A surface crowded with carboxylates poses a chemical problem for any binder, because burying its nonpolar patches also strips water from the acids beside them. The target here, a carrier domain-containing protein from Erwiniaceae, offered such a site to an 87-residue minibinder. All structures and binding effects described here were computed, not observed.

Target sequence: MPQQSRTYLQSAIISAVSKVKSLSITGIATESDLVYDLNMDSLELQEMVIMLEEDYGITIQDQDLVEVRTISQLIERWYQRRGMMLSSVE

Starting binder: PSLKEEIVEALKEFIEKYGVPKIYIKILEKYAGSEDFLEFLKEFKVIVQAIALGNAKTEEEYRERRKDEKEIVKLVIEYREELEAAQ

The predicted pose of the binder on its target:
Amino acid sequence: MPQQSRTYLQSAIISAVSKVKSLSITGIATESDLVYDLNMDSLELQEMVIMLEEDYGITIQDQDLVEVRTISQLIERWYQRRGMMLSSVE
Amino acid sequence: PSLKEEIVEALKEFIEKYGVPKIYIKILEKYAGSEDFLEFLKEFKVIVQAIALGNAKTEEEYRERRKDEKEIVKLVIEYREELEAAQ
């Protein structure tokens, strides 16, 4: 799926956060803390996850969000899970 | 039925269906009339969802519970929007 590039994933997450928080895309750094810098509450985080799935075709599982604070960390956790799934053939 | 009533019933069904302790139904009923029901829901749903998803034994059960969870979250988002529009 072409939606799986890191650039696409990053753009999708930034776009989803921008829509949920009504923030300019330029106001969202990938190193910003989603909760403490961007002021996302639990409902807004769930809204982001739903939007990513339905509008961008990106599935975020609960384990992808554990101990994640920033967009960069979410991207890395997502790729770690996908890498684990692909390598489990071994 | 009102959006608040829909959310209450959906959460009760979710609690019963997925083995969440019944005390959570009593907690939900106690706070359903509160002025800060939206803020209560934000914390309450997280707790109930975590219990229900943690009880899932298969990937198929987990996906089913996530689907029902998503529908409840959409109702709560709609409720937030309704409250904001009323201001």

The site centred on a target helix that displayed L43, Q46 and I50 among the acids E44, E47, E53 and E54, with D41 and D62 nearby. The binder met it with its third and fourth helices. Each trial applied two swaps to the parent, meaning the best design up to that point.

## Trial 1: L53R and R80I

Binder L53 grazed target D62, while binder R80 lay against target L43 and formed a salt bridge with E47. According to the structural model, L53R with R80I greatly decreased binding. No reliable pose emerged. Isoleucine cannot pair with a carboxylate, so losing the bridge was a plausible cause, although L53R may have contributed.

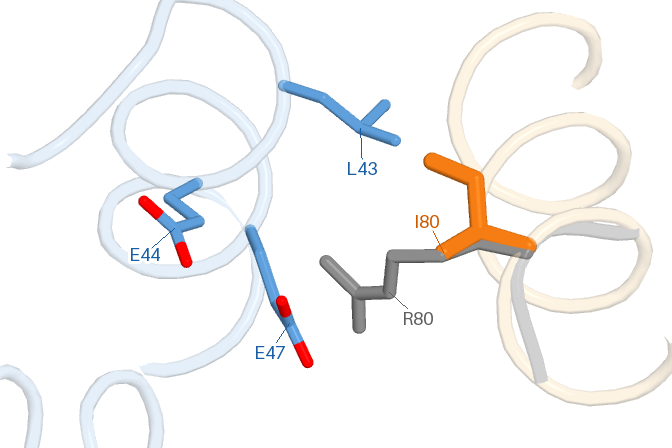
R80I overlaid on the parent's pose near target L43, E44 and E47, with the old side chain gray, the new one orange and target residues blue. Dashes in these pictures mark polar contacts in a single prediction; only those that persist from model to model count as bonds in the text.

## Trial 2: K42H and R80L

Binder K42 rested on target D41 and L43, paired with the charge of D41 and shared a backbone hydrogen bond with S42. Binder R80 bridged to target E47. With K42H and R80L, predicted affinity fell steeply, and the binder could not be placed with confidence. Histidine is mostly neutral and leucine is nonpolar, so two salt bridges were probably lost together.

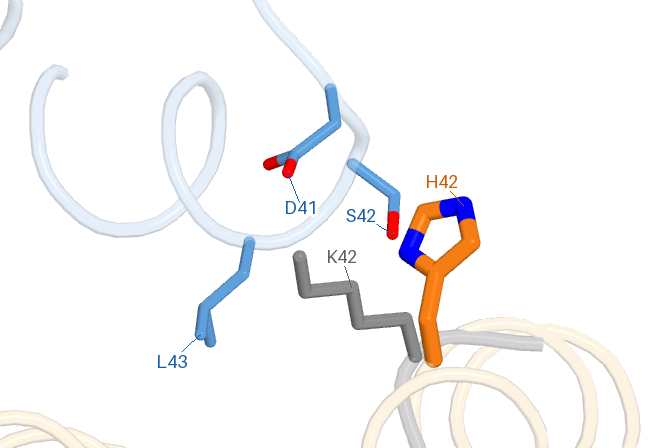
K42H overlaid on the parent's pose beside target D41, S42 and L43.

## Trial 3: K70R and K74M

Both binder lysines lay across target I50, with K70 bridging to E53 and E54, and K74 to E54. The K70R/K74M variant was predicted to bind worse than the parent. Binder R70 kept the lysine's contacts, whereas M74 touched I50 without a salt bridge. Methionine mimics the nonpolar stem of lysine but lacks its charged tip, which was the likelier source of the loss.

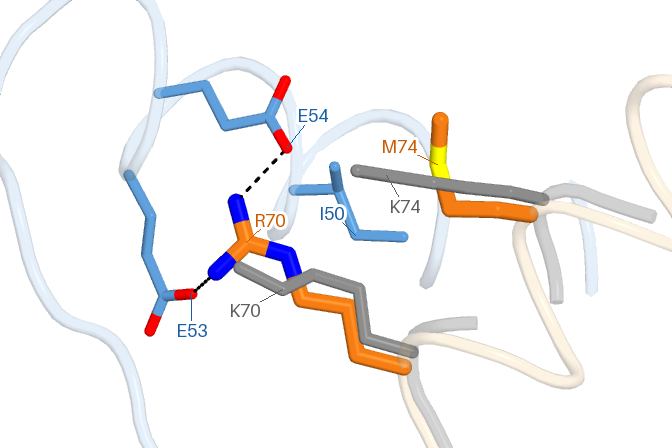
K70R and K74M with target I50, E53 and E54.

## Trial 4: R66N and E69P

In the fourth helix, binder R66 formed a salt bridge with target D62, and binder E69 brushed target Q46. For R66N with E69P, the computed result was a large loss relative to the parent. The complex had no dependable arrangement. Asparagine lacks arginine's reach and charge, and proline interrupts a helix's backbone hydrogen bonds, so either swap could have been responsible.

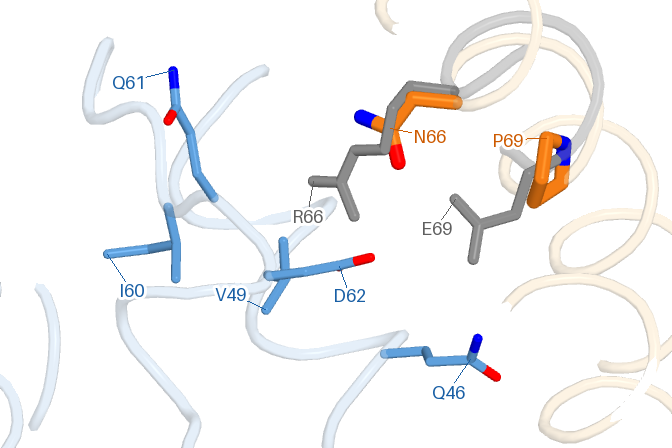
R66N and E69P overlaid on the parent's pose near target Q46, I60, Q61 and D62.

## Trial 5: K70R and R80H

Binder K70 spanned target I50, E53 and E54, and binder R80 covered target L43 and E47. The model indicated that K70R with R80H sharply decreased binding, and it gave no trustworthy pose. Since arginine at 70 had preserved its contacts in trial 3, suspicion fell on the histidine, which was probably too short and too seldom charged to pair with E47.

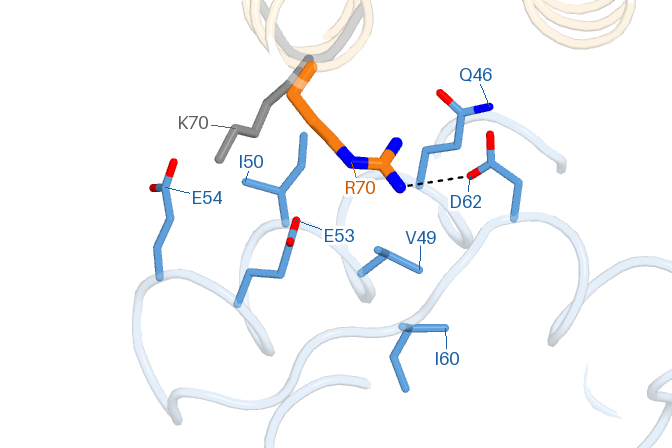
K70R with target I50, E53, E54 and their neighbours.

## Trial 6: R66Y and K70P

These swaps replaced binder R66, the partner of target D62, and binder K70, the partner of target E53 and E54. Expected affinity fell a long way, and the docking became uncertain. Two positive charges had gone and a proline had entered the main contact helix. A distorted helix was a reasonable explanation, but the tyrosine could not be judged separately.

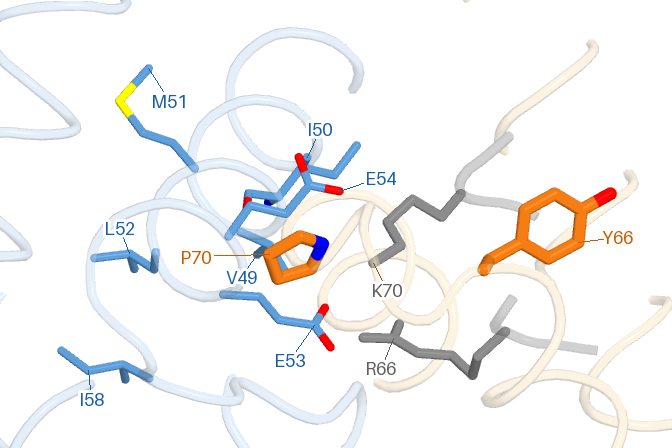
K70P and R66Y overlaid on the parent's pose near target V49, I50, E53 and E54.

## Trial 7: Q49K and K70Y

Binder Q49, in the third helix, was hydrogen-bonded to target Q46, and binder K70 contacted target I50, E53 and E54. The Q49K/K70Y variant bound far worse in the prediction.

Binder K49 kept the bond to target Q46 and added a salt bridge to D62. Binder Y70 lay on target I50 and hydrogen-bonded to E53, which also gained a bridge from binder R66. However, binder K45 lost its hydrogen bonds to target S42 and Q46, and binder Y62 lost its bond to target D62. These mixed changes did not clearly explain so large a drop.

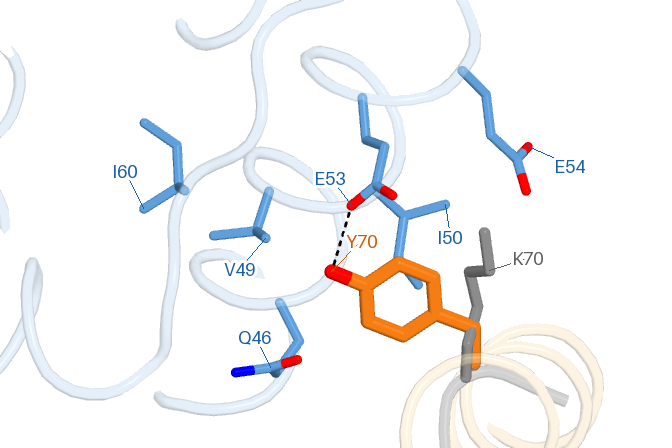
K70Y with target V49, I50, E53 and E54.

## Trial 8: K42R and K70L

Binder K42 paired with target D41 at one end of the site, and binder K70 with target E53 and E54 at the other. Modelling of K42R with K70L returned a heavy loss against the parent and no settled binding mode. Leucine gave up the salt bridges at 70, while arginine kept the charge at 42 but changed its size and shape. Their effects could not be separated.

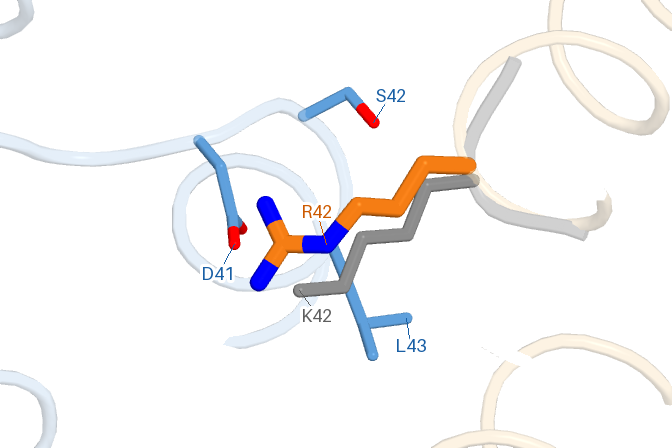
K42R overlaid on the parent's pose beside target D41, S42 and L43.

## Trial 9: L53A and K70R

Binder L53 made only glancing contact with target D62, whereas binder K70 engaged target I50, E53 and E54. According to the model, L53A with K70R left binding about unchanged, and the parent was retained.

Binder A53 made no lasting contact, and R70 held target I50 and E53 but not E54. Binder R65 gained a salt bridge to target D62 and binder R66 one to E53, while the hydrogen bond from binder Y62 moved to the backbone of target D62. This part of the interface seemed able to exchange polar partners at little net cost.

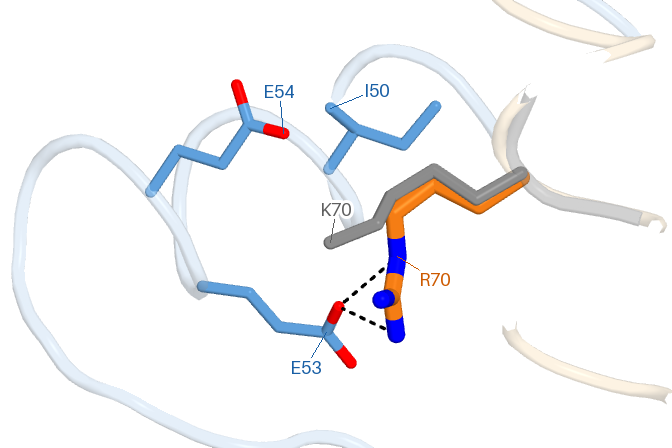
K70R with target I50, E53 and E54.

## Trial 10: K42E and V76L

Binder K42 and V76 both touched target L43, and K42 also bridged to target D41. With K42E and V76L, computed affinity dropped severely, and no convincing complex formed. The charge reversal would have set one carboxylate against another at D41, making repulsion the likely cause. The leucine's own effect remained unknown.

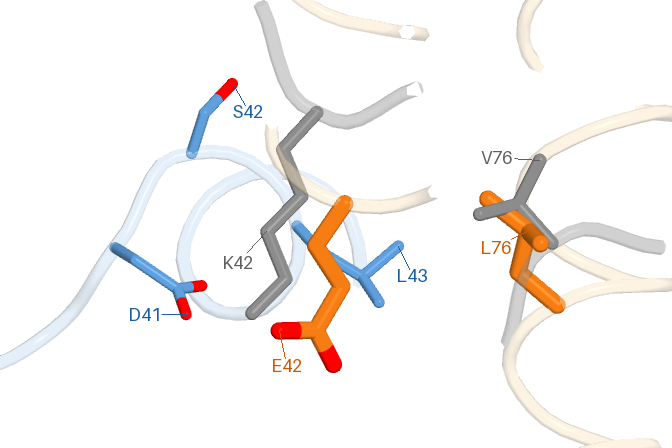
K42E and V76L with target D41, S42 and L43.

## Trial 11: I77L and R80E

Binder I77 and R80, a helical turn apart, both lay against target L43 and E47, with R80 supplying the salt bridge. The I77L/R80E variant was expected to bind much more weakly, and its position on the target was unresolved. Glutamate at 80 would have faced target E47, with E44 close by. That repulsion probably mattered more than the altered branching at 77.

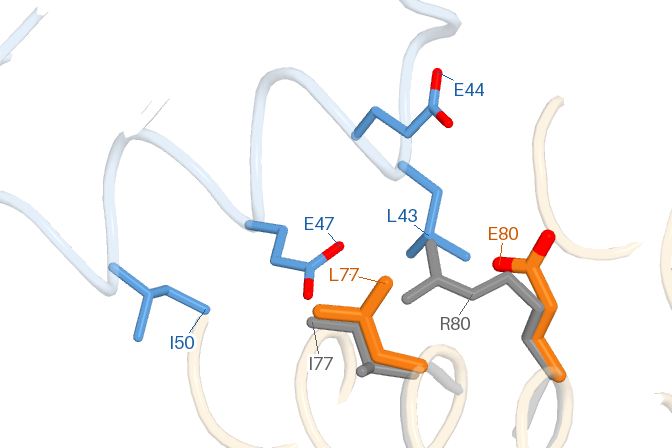
R80E and I77L overlaid on the parent's pose near target L43, E44, E47 and I50.

## Trial 12: K42R and L53Y

Both swaps lay in the third helix, where binder K42 contacted target D41, S42 and L43, and binder L53 skimmed target D62. The predicted result was a large loss, without a credible pose. K42R had now fared badly alongside two different swaps, suggesting that positive charge alone was insufficient there, although the bulky tyrosine could also have interfered.

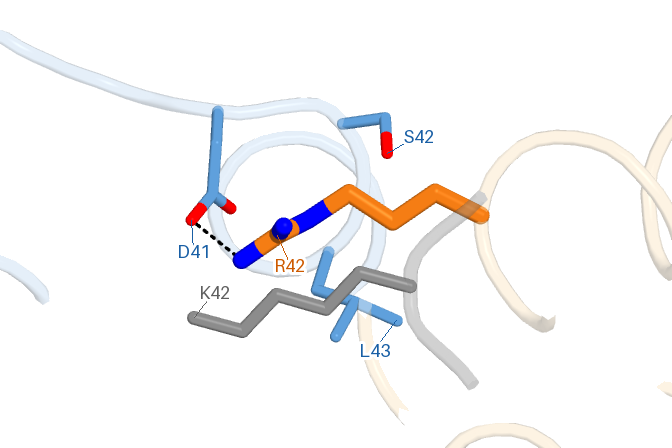
K42R with target D41, S42 and L43.

## Trial 13: R66L and K74V

Binder R66 bridged to target D62, and binder K74 crossed target I50 to reach E54. In the model, R66L with K74V decreased binding drastically and left the pose in doubt. Both swaps exchanged a long cation for a shorter hydrocarbon, which presumably left the target's acids less well compensated.

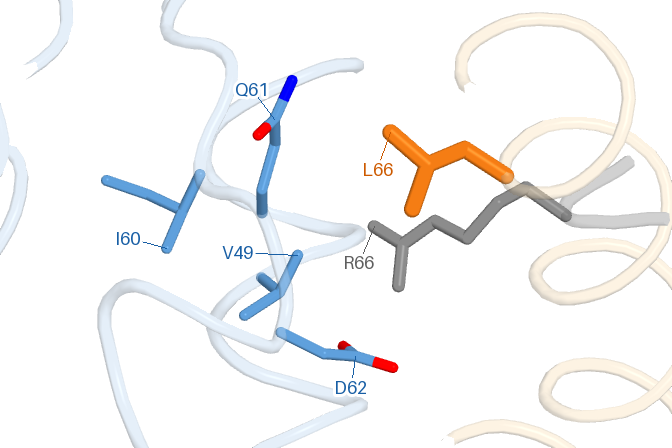
R66L with target V49, I60, Q61 and D62.

## Trial 14: V73S and K74M

Binder V73 sat against target Q46 and I50 in the middle of the interface, next to binder K74 and its bridge to target E54. Once V73S and K74M were introduced, modelled affinity fell sharply and no firm placement remained. K74M had been compatible with a defined pose in trial 3, so the further damage plausibly came from putting a small polar serine against I50.

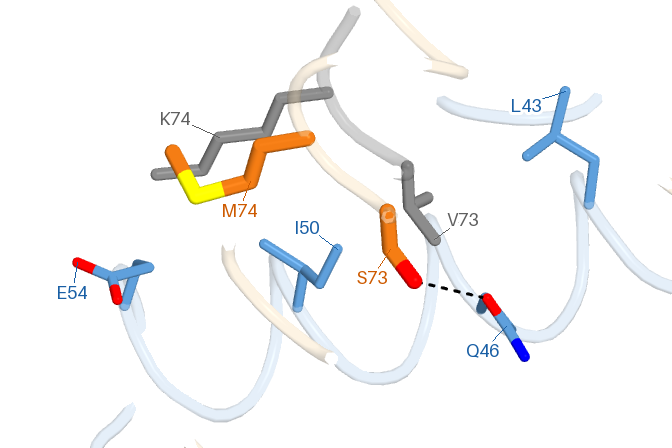
V73S and K74M with target L43, Q46, I50 and E54.

## Trial 15: K45M and V76I

Binder K45 hydrogen-bonded to target S42 and Q46, and both it and binder V76 touched target L43. The K45M/V76I variant was predicted to bind better, and it became the parent.

Binder I76 stayed against target L43, M45 made no persistent target contact, and binder R66 lost its bridge to target D62. Isoleucine's extra carbon may have covered L43 more fully, or methionine may have spared the cost of partly burying a charge. Neither swap was tested alone, but those polar contacts appeared dispensable.

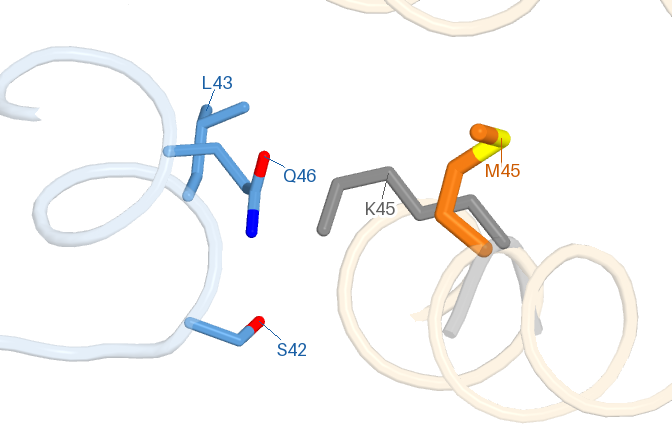
K45M with target S42, L43 and Q46.

## Trial 16: K42Y and I77L

In the new parent, binder K42 still paired with target D41, and binder I77 lay on target L43 and E47. For K42Y with I77L, the calculation gave a large loss and no well-defined complex. Tyrosine could not replace the ionic pairing with D41. I77L had again accompanied the removal of a salt bridge, so its own effect stayed unclear.

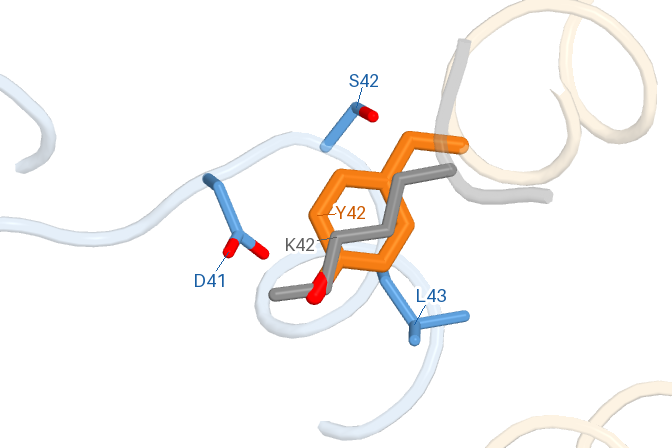
K42Y with target D41, S42 and L43.

## Trial 17: R66V and R80A

Binder R66 now hydrogen-bonded to target Q46, while binder R80 retained its contacts with target L43 and E47. According to the model, R66V with R80A greatly decreased binding, with no reliable docking. Neither small nonpolar side chain could reproduce an arginine's polar contacts, and alanine probably also left L43 less covered.

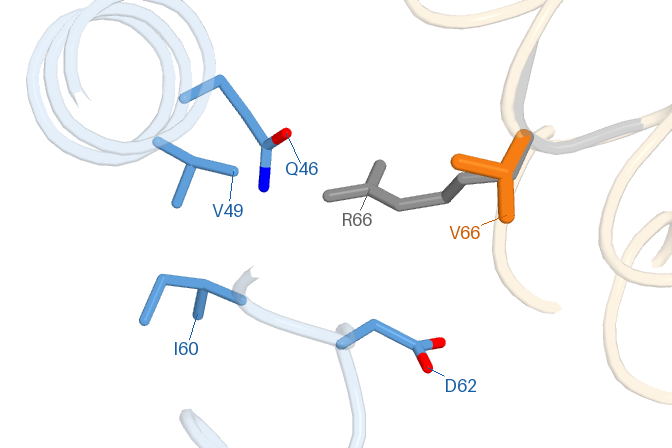
R66V overlaid on the parent's pose near target Q46, V49, I60 and D62.

## Trial 18: V20I and R80K

Binder V20 occupied a loop and had no regular contact with the target, whereas binder R80 engaged target L43 and E47. With V20I and R80K, predicted affinity fell.

Binder I20 likewise stayed clear of the target, and K80 still touched target L43 but bridged to E44 instead of E47. This was the only replacement at 80 to retain a pose, consistent with a need for positive charge. Arginine's broad guanidinium group may have suited E47 better, though an indirect effect of V20I was possible.

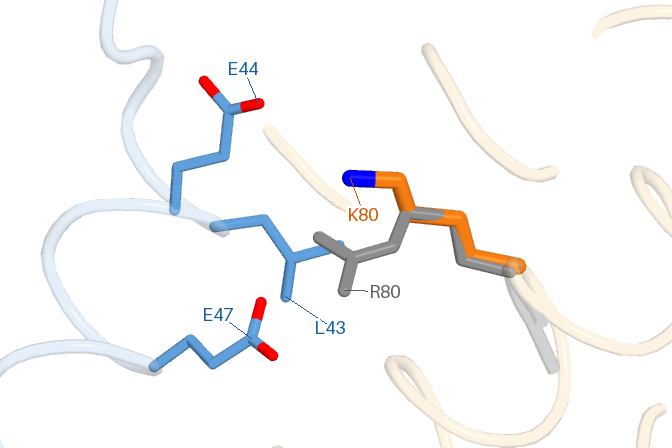
R80K with target L43, E44 and E47.

## Trial 19: R63E and K70F

Binder R63 had no stable target contact, and binder K70 lay on target I50 while bridging to E53 and E54. The R63E/K70F variant was predicted to bind better and replaced the parent.

Binder F70 packed against target V49, I50 and E53, and binder K67 gained a salt bridge to E53. Binder L53 settled on target D62 and binder Y62 on target Q61. Binder E63 came close to the like-charged target E53, while a similar approach of binder E81 to target E47 disappeared.

The ring probably covered the nonpolar patch more fully while neighbouring cations satisfied E53. Tyrosine and leucine at 70 had fared badly, but with other companion swaps and an earlier parent, so the gain could not be assigned to phenylalanine alone.

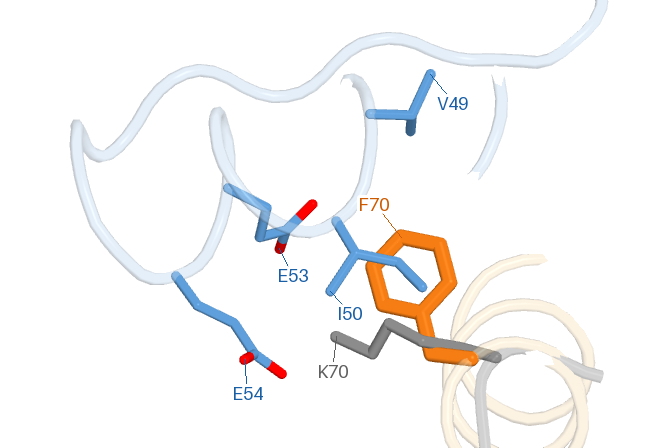
K70F with target V49, I50, E53 and E54.

## The resulting design

The best design overall came from trial 19 and carried K45M, R63E, K70F and V76I. Its modelled interface was confident, and it was predicted to bind better than the starting design.

Final binder: PSLKEEIVEALKEFIEKYGVPKIYIKILEKYAGSEDFLEFLKEFMVIVQAIALGNAKTEEEYEERRKDEFEIVKLIIEYREELEAAQ

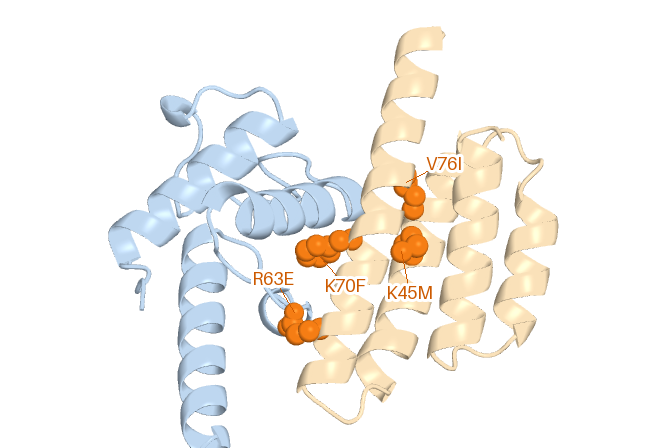
The whole final complex, with the target pale blue, the binder pale orange and side chains that differ from the start shown as orange spheres.

The predictions favored a nonpolar strip along the binder's fourth helix, with F70 and V73 over target I50, and I76 and I77 over target L43. They also favored long cations around that strip: binder K42 for target D41, R80 for E47, K74 for E54, and R66 and K67 for E53. The stems of K42, K74 and R80 added to the packing. Binder L53 and Y62 completed the interface at target D62.

Although the swaps were always paired, the predictions argued against replacing binder K42, R66, K74 or R80, even with another cation at 42 or 80. They also disfavored acids facing target D41 or E47, serine at binder position 73, and proline within the contact helix. The lysines at binder positions 45 and 70 were not required, and the favored design placed hydrophobic residues there while keeping the target's neighbouring acids paired.